# Fitting an antibody to a charged site on recombination endonuclease VII

This site on an archaeal recombination endonuclease VII posed a problem of mixed chemistry. One helix presented lysine and arginine, another presented glutamates, and nearby loops offered isoleucines and backbone groups. An antibody Fv had to accommodate both charges and compensate polar atoms for the water it displaced.

Target: MVTRRKYNKEASQKYYQEHKEERKDYSRKWRKEYNKKYPEKQKQSSKNYRKNNKEKIRDHLLKRRFGITLEEYNQILENQNYCCKICERHESKFKISLAVDHDHETGKIRGLLCSKCNTTLGWYEIYKNRFDKHIKRE

Starting Fv: VH: DVQLQESGPSLVKPSQTLSLTCSVTGDSVNAVRQSWIRKFPGNRLEYMGYVLNVGIIRYNPSLKSRISITRDTSKNQYYLDLNSVTTEDTATYYCANNQDDYWGQGTLVTVSA VL: DIVLTQSPATLSVTPGNSVSLSCRASQSISDYLHWYQQKSHESPRLLIKYASESMSGIPSRFSGSGSGTDFTLSINSVETEDFGMYFCQQNKKSVRTFGGGTKLEIK

Modelled complex:
């Protein structure tokens, strides 16, 4: 039950501490010269890091809120031809990703919607009877 | 609450197809993900595959040539077919909703000549 | 493929004592690790999701910790009803995998 990591960590930490300053100094000098020579690669590396972190955060939210992965979200999107399920406009027409629409009582996913359709559907679900009465008046 | 119940034969001969049904009832009948999991003798669990309510299906790569998961949404039933079984497929088979921790009782299927 | 290694395989304990169960992943799975309990003649029951989040109705003596590759399920003051199998499950990949399990039994 005692973890092997605790005991292995002590040996590794001693080695790490004994060589730490040499590695730090060499790494700082190399990184400084590399960044000076290749500013566009530094910029690209920072962009890659932010993209990967955003995808991890999004995957985590999708799993927790909707029980699907980012990969599954992307498959649903592909199955909808990259369009909002209601208005059928392509995702490129919108500034933000299509929202996951689900049945609040069952958790079933109904599809991916643009912000406008998602909001409009929410209003319709709340006021359906009132809208129906209004339309049927003479 | 949700109830899941597995049904099907308890004995299947080698080389045949194992066919099981999962019936889902209750207030939250249709979860996002319906899964099949089996437990071998010796207590090893294997995630066999799943279907999302929107129709996306994925299989464990070790089974993909033999497994088929289908559903009938009008009956709230999910089906497992495992082709060309051997004695190594002897296990307790569960259907589950892995989001809400709802599992069926499990059904023991023995593959024997 | 992500392999989960649980240790020990069997853990004998006298009720009232505390125990820790280990699950190690072959690669980093962040916090995508769930713990299940399966008592004799019952279906598995989810205890802890995302490494440390207790499910509703789980006794407070159960707690989870860890991130990356090393995860622990702790049971403070084991009770007789706690004996059975414990499995970890990774949820980083769509087709999930389970650890080999730890059997918790009376000493």
């Amino acid at each position: 039950m005692v973890t092997r990591r605790k005991y292995n960590k002590e040996a590794s930490q001693k080695y790490y501490q004994e060589h730490k300053e040499e590695r730090k100094d060499y790494s700082r000098k190399w990184r400084k010269e590399y960044n000076k020579k290749y500013p566009e690669k530094q910029k690209q590396s920072s962009k890659n890091y932010r993209k990967n972190n955003k995808e991890k955060i999004r995957d985590h939210l999708l799993k927790r809120r909707f029980g699907i992965t980012l990969e599954e979200y992307n498959q649903i999107l592909e199955n909808q031809n990259y369009c909002c399920k209601i208005c059928e406009r392509h995702e490129s027409k919108f500034k933000i990703s299509l929202a996951v629409d689900h049945d609040h009582e069952t958790g079933k996913i109904r599809g991916l919607l643009c912000s406008k359709c998602n909001t409009t559907l929410g209003w319709y679900e709340i006021y359906k009877n009132r809208f129906d009465k209004h339309i049927k008046r003479e | 609450d949700v109830q899941l119940q597995e049904s099907g034969p308890s004995l299947v001969k080698p080389s045949q197809t194992l066919s099981l049904t999962c019936s889902v009832t209750g207030d939250s009948v249709n979860a996002v993900r319906q899964s099949w999991i089996r437990k071998f003798p010796g207590n090893r669990l294997e995630y066999m595959g799943y279907v999302l309510n929107v129709g996306i299906i994925r299989y464990n790569p070790s089974l993909k040539s033999r497994i088929s998961i289908t559903r009938d949404t009008s009956k709230n039933q999910y089906y497992l077919d495992l082709n060309s079984v051997t004695t190594e497929d002897t296990a307790t088979y569960y259907c589950a909703n892995n989001q809400d921790d709802y599992w069926g009782q499990g059904t023991l299927v023995t593959v024997s000549a | 493929d992500i392999v989960l290694t649980q240790s020990p395989a069997t853990l004998s304990v006298t009720p009232g004592n505390s125990v820790s169960l280990s699950c190690r992943a072959s690669q980093s799975i962040s916090d995508y690790l769930h713990w299940y309990q399966q008592k004799s003649h019952e279906s598995p029951r989810l205890l802890i999701k995302y490494a440390s989040e207790s499910m509703s109705g789980i006794p407070s003596r159960f707690s989870g910790s860890g991130s990356g590759t090393d995860f622990t399920l702790s049971i403070n003051s084991v009770e007789t009803e706690d004996f059975g199998m414990y499995f970890c499950q990774q949820n980083k990949k769509s087709v999930r995998t389970f650890g080999g399990g730890t059997k918790l039994e009376i000493k």

All structures and outcomes here were computed: a structure prediction model's interface score judged each candidate, and nothing was assayed. A script made each set of replacements in the reference, the best design so far. Antibody residues are marked HC (heavy chain) or LC (light chain) and numbered sequentially along each chain.

## 1. HC I56M/Q99E and LC Y50F

HC I56 rested against target Q75 and I76, HC Q99 hydrogen-bonded to the backbone of target G67, and LC Y50 lay against target R64. Together, the replacements were predicted to diminish binding, and the starting design remained the reference. The candidate could not be placed reliably, so its contacts offered no explanation.

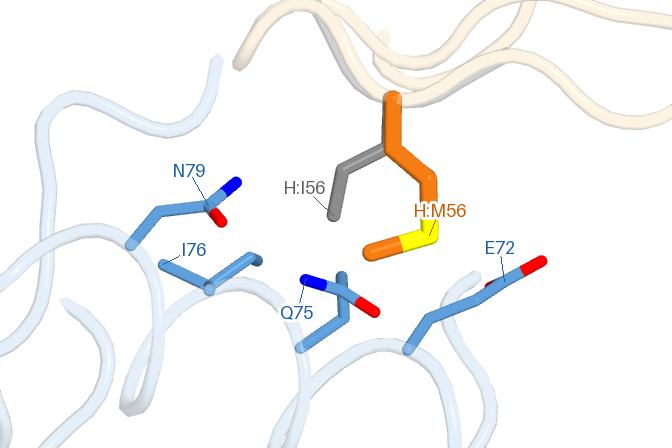
HC I56M is overlaid on the reference pose, with the old side chain gray, the new one orange, and target E72, Q75, I76 and N79 blue. In every panel, a dashed line is a polar contact in that particular model; the description keeps to bonds found in a majority of the models.

## 2. HC N53R

In CDR-H2, HC N53 touched target K108 and I109 and hydrogen-bonded to the latter's backbone. Predicted affinity decreased sharply, and the replacement was dropped. The new pose was uncertain, but a long, positive arginine plausibly suited neither the close backbone bond nor the neighboring lysine.

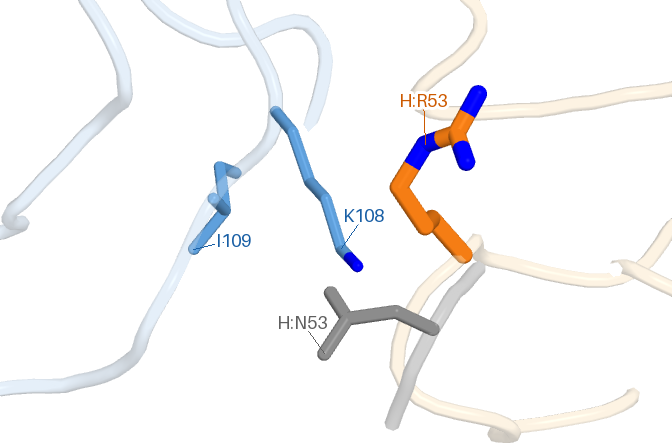
HC N53R is shown with target K108 and I109.

## 3. LC Y32F

LC Y32, in CDR-L1, lay against target H60 and K63 and hydrogen-bonded to target D59. Removing its hydroxyl was predicted to boost binding, and this candidate became the reference.

Phenylalanine kept both packing contacts, suggesting that the ring mattered more than the hydrogen bond. Elsewhere, target E72 gained contact with HC I56 but lost its salt bridge to HC R33, and LC D31 lost its hydrogen bond to target H60.

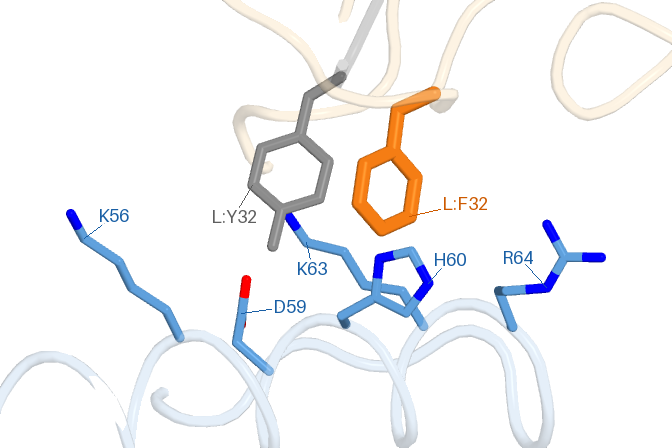
LC Y32F appears beside target D59, H60, K63 and R64.

## 4. HC A31F/N53E/V54I

HC A31 grazed target T106, HC N53 held the backbone of target I109, and HC V54 nestled against target I76 and I109. The candidate was far inferior by the score and was discarded. No dependable pose emerged. Added bulk or a lost backbone bond could have been responsible, but the effects were inseparable.

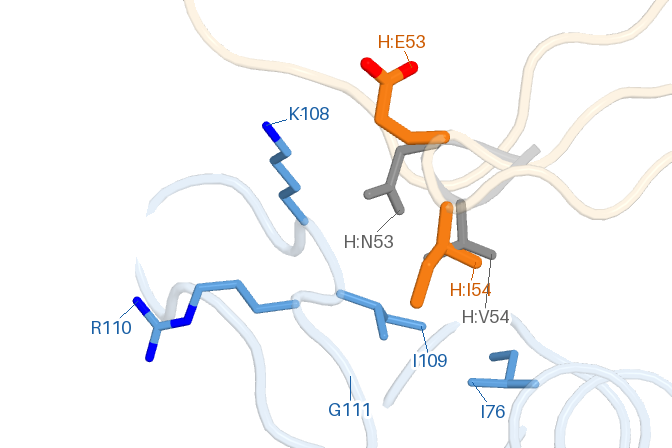
HC N53E/V54I is drawn with target I76, K108, I109 and R110.

## 5. LC D31E

In the reference, LC D31 of CDR-L1 formed a salt bridge with target R64. Lengthening it by one methylene was predicted to diminish binding greatly, so the reference stood. The charge was unchanged, and without a trustworthy pose the loss went unexplained.

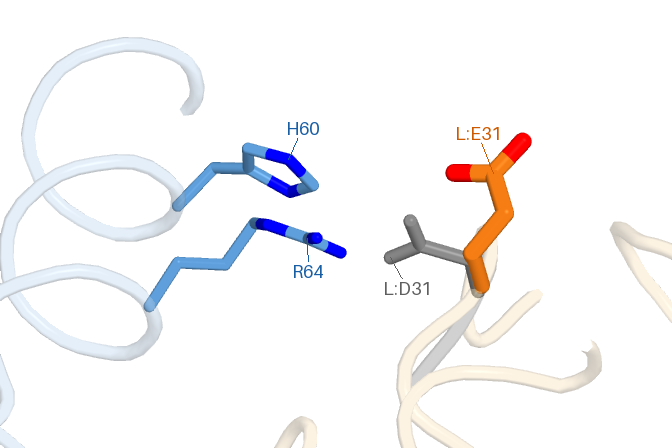
LC D31E is superimposed on the reference pose near target H60 and R64.

## 6. HC N98P and LC F32I/E53G

HC N98 in CDR-H3 brushed target T106, LC F32 covered target H60 and K63, and LC E53 in CDR-L2 paired with target R64. Predicted affinity decreased steeply, and nothing was kept. The pose was unresolved. Losing an aromatic ring and a carboxylate may have hurt, as may the effects of proline and glycine on loop shape.

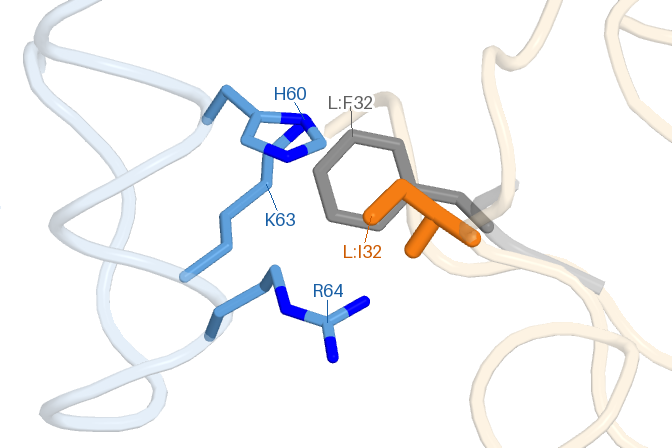
LC F32I is overlaid on the reference pose beside target H60, K63 and R64.

## 7. LC K92F

LC K92, in CDR-L3, hydrogen-bonded through its backbone to target K63. Predicted affinity was essentially unchanged, and lysine stayed. Phenylalanine preserved that bond, which needed no particular side chain, and added contact with target H60 to no evident benefit.

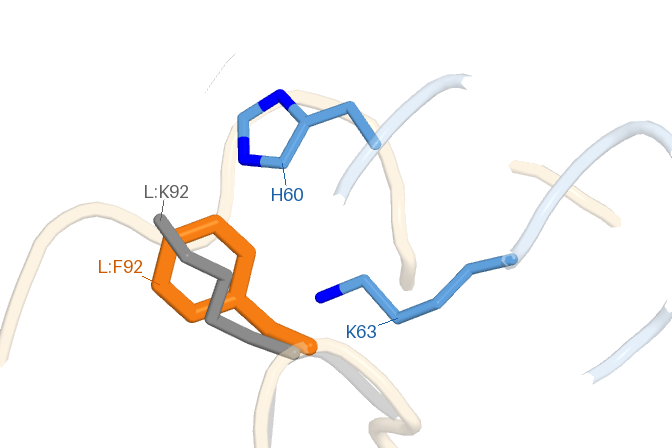
LC K92F is shown with target H60 and K63.

## 8. LC D31E/K92D

LC D31 paired with target R64, while LC K92 engaged target K63 only through its own backbone. This candidate was superior by the score, and both replacements were carried forward.

LC E31 kept the salt bridge and hydrogen-bonded to target H60. LC D92 retained the backbone bond and added a salt bridge to target K63, and LC F32 gained contact with target R64. Reversing a positive charge beside this basic patch probably improved the electrostatic match. LC D31E alone had fared badly, so its effect depended on context, and LC K92D was never tested alone.

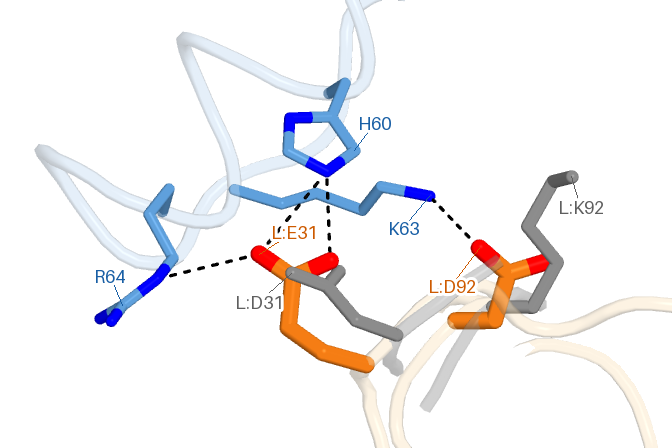
LC D31E/K92D appears with target H60, K63 and R64.

## 9. HC R33I/N53D/I56V

HC R33 skimmed target G67, HC N53 touched target K108 and bonded to the I109 backbone, and HC I56 contacted target E72, Q75 and I76. A large decrease in predicted affinity left the reference in place.

HC I33 still skimmed target G67, HC V56 no longer reached target E72, and HC D53 lost the backbone bond. Aspartate lacks asparagine's hydrogen-bond donor, a plausible cause consistent with candidates 2 and 4, though not isolated here.

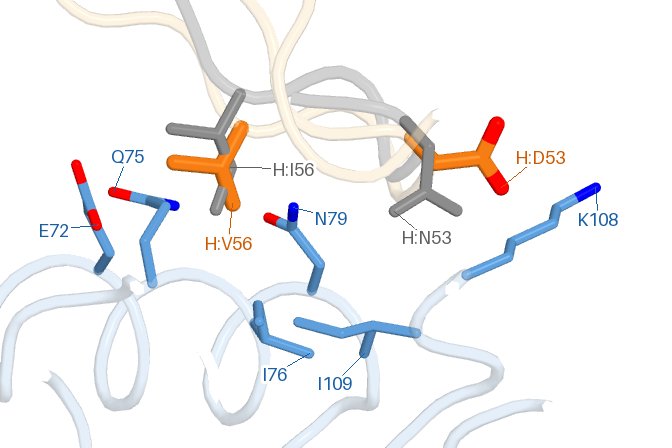
HC N53D/I56V is drawn with target E72, Q75, I76, K108 and I109.

## 10. HC N30D and LC F32L/D92E

HC N30 touched target K108, LC F32 spanned target H60, K63 and R64, and LC D92 paired with target K63. The candidate was about level by the score and was not adopted.

HC D30 gained a salt bridge to target K108, but LC L32 lost contact with target K63. LC E92 kept its bonds while approaching the like charge of target D59. Gains and losses may have cancelled.

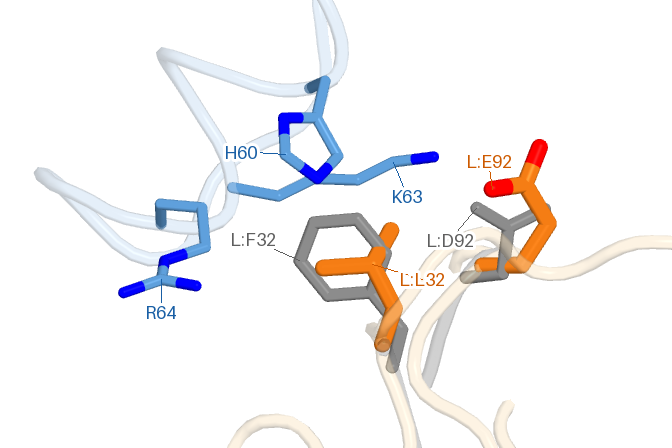
LC F32L/D92E is shown beside target H60, K63 and R64.

## 11. HC S28R and LC F32W

HC S28 in CDR-H1 only grazed target T106, whereas LC F32 lay across target H60, K63 and R64. The pair was predicted to diminish binding and was set aside. HC R28 found no stable partner, and tryptophan touched the same residues as phenylalanine. The contacts did not clearly explain the decline.

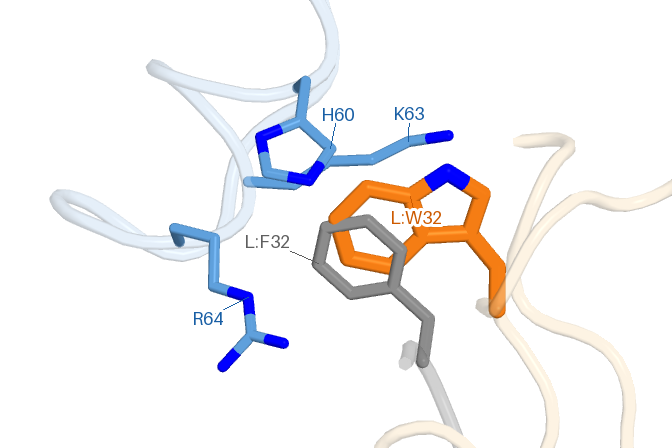
LC F32W appears with target H60, K63 and R64.

## 12. HC I56V

HC I56, in CDR-H2, contacted target E72, Q75 and I76. Trimming it left predicted affinity about the same, and isoleucine was retained. Valine reached only target Q75, while HC R33 regained its salt bridge to target E72. This tolerance suggested that candidate 9's decline involved its other replacements.

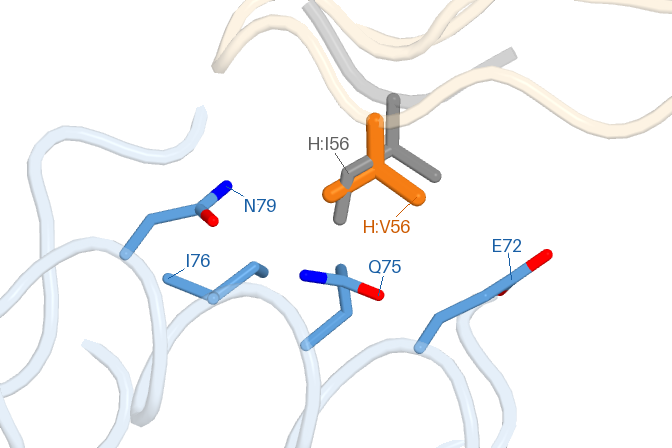
HC I56V is drawn with target E72, Q75, I76 and N79.

## 13. HC L52H and LC F32W

HC L52 in CDR-H2 sat against target I68 and E72, and LC F32 against target H60, K63 and R64. By the score this candidate was far inferior, and the reference held.

Tryptophan again kept the ring's contacts. HC H52 traded target E72 for I109, while HC V32 lost its packing against target I109 and HC Y50 against target E72. A polar ring may have disturbed this cluster, although the tryptophan could have contributed.

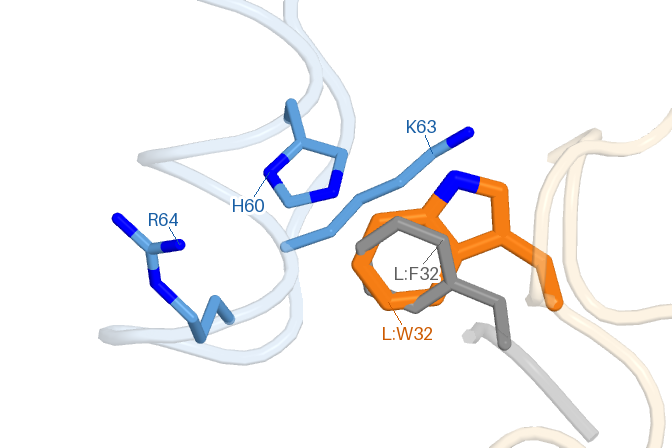
LC F32W is shown against target H60, K63 and R64.

## 14. HC V32N/Q34S/R58N

In CDR-H1, HC V32 touched target I109 and HC Q34 had no lasting target contact. HC R58 in CDR-H2 formed a salt bridge with target E71. Predicted affinity increased, and the candidate became the reference.

HC N32 hydrogen-bonded to the backbone of target G107 and I109 and lay against target K108 and I109. HC N58 hydrogen-bonded to target Q75, while HC S34 had no consistent partner. HC R33 and Q99 recovered their bonds to target E72 and G67, respectively. Pairing an amide with the loop's backbone plausibly helped, but no replacement was tested separately.

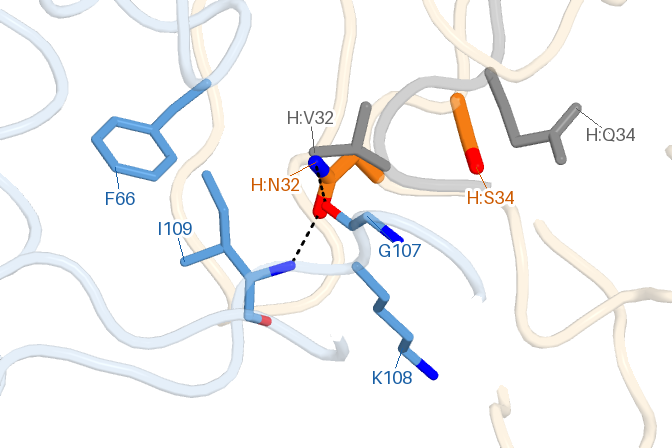
HC V32N/Q34S appears with target F66, G107, K108 and I109.

## The resulting design

Candidate 14 was the best overall, carrying HC V32N/Q34S/R58N and LC D31E/Y32F/K92D. It was far superior to the start by the score, and its interface was predicted with moderate confidence.

Final Fv: VH: DVQLQESGPSLVKPSQTLSLTCSVTGDSVNANRSSWIRKFPGNRLEYMGYVLNVGIINYNPSLKSRISITRDTSKNQYYLDLNSVTTEDTATYYCANNQDDYWGQGTLVTVSA VL: DIVLTQSPATLSVTPGNSVSLSCRASQSISEFLHWYQQKSHESPRLLIKYASESMSGIPSRFSGSGSGTDFTLSINSVETEDFGMYFCQQNDKSVRTFGGGTKLEIK

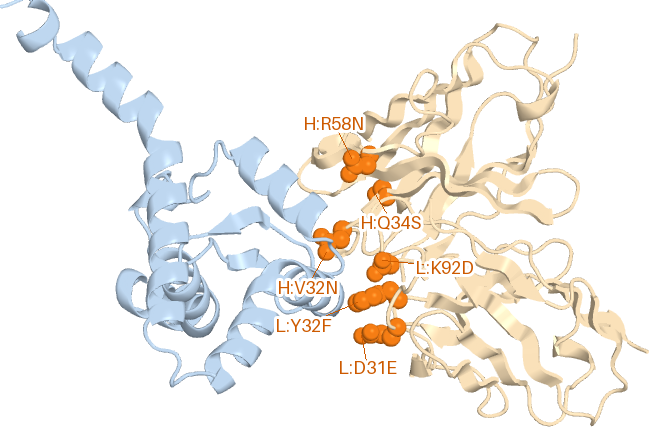
The whole final complex shows the target in pale blue, the antibody in pale orange, and side chains that differ from the start as orange spheres.

## What the predictions favored

Against the target's basic helix, the predictions favored acidic side chains at LC 31, 53 and 92, together with phenylalanine at LC 32 lying across target H60, K63 and R64. Along target G107 to I109, they favored short, neutral amides at HC 32 and 53 that could bond to the backbone. Around target E72 and I76, the best design kept polar partners at HC R33 and Y50 and aliphatic packing at HC L52, V54 and I56, the last of which tolerated valine.

The predictions argued most consistently against replacing HC N53, and they disfavored LC D31E without LC K92D. Tryptophan or isoleucine at LC 32, histidine at HC 52 and loss of LC E53 also appeared only in inferior candidates, though always alongside other replacements.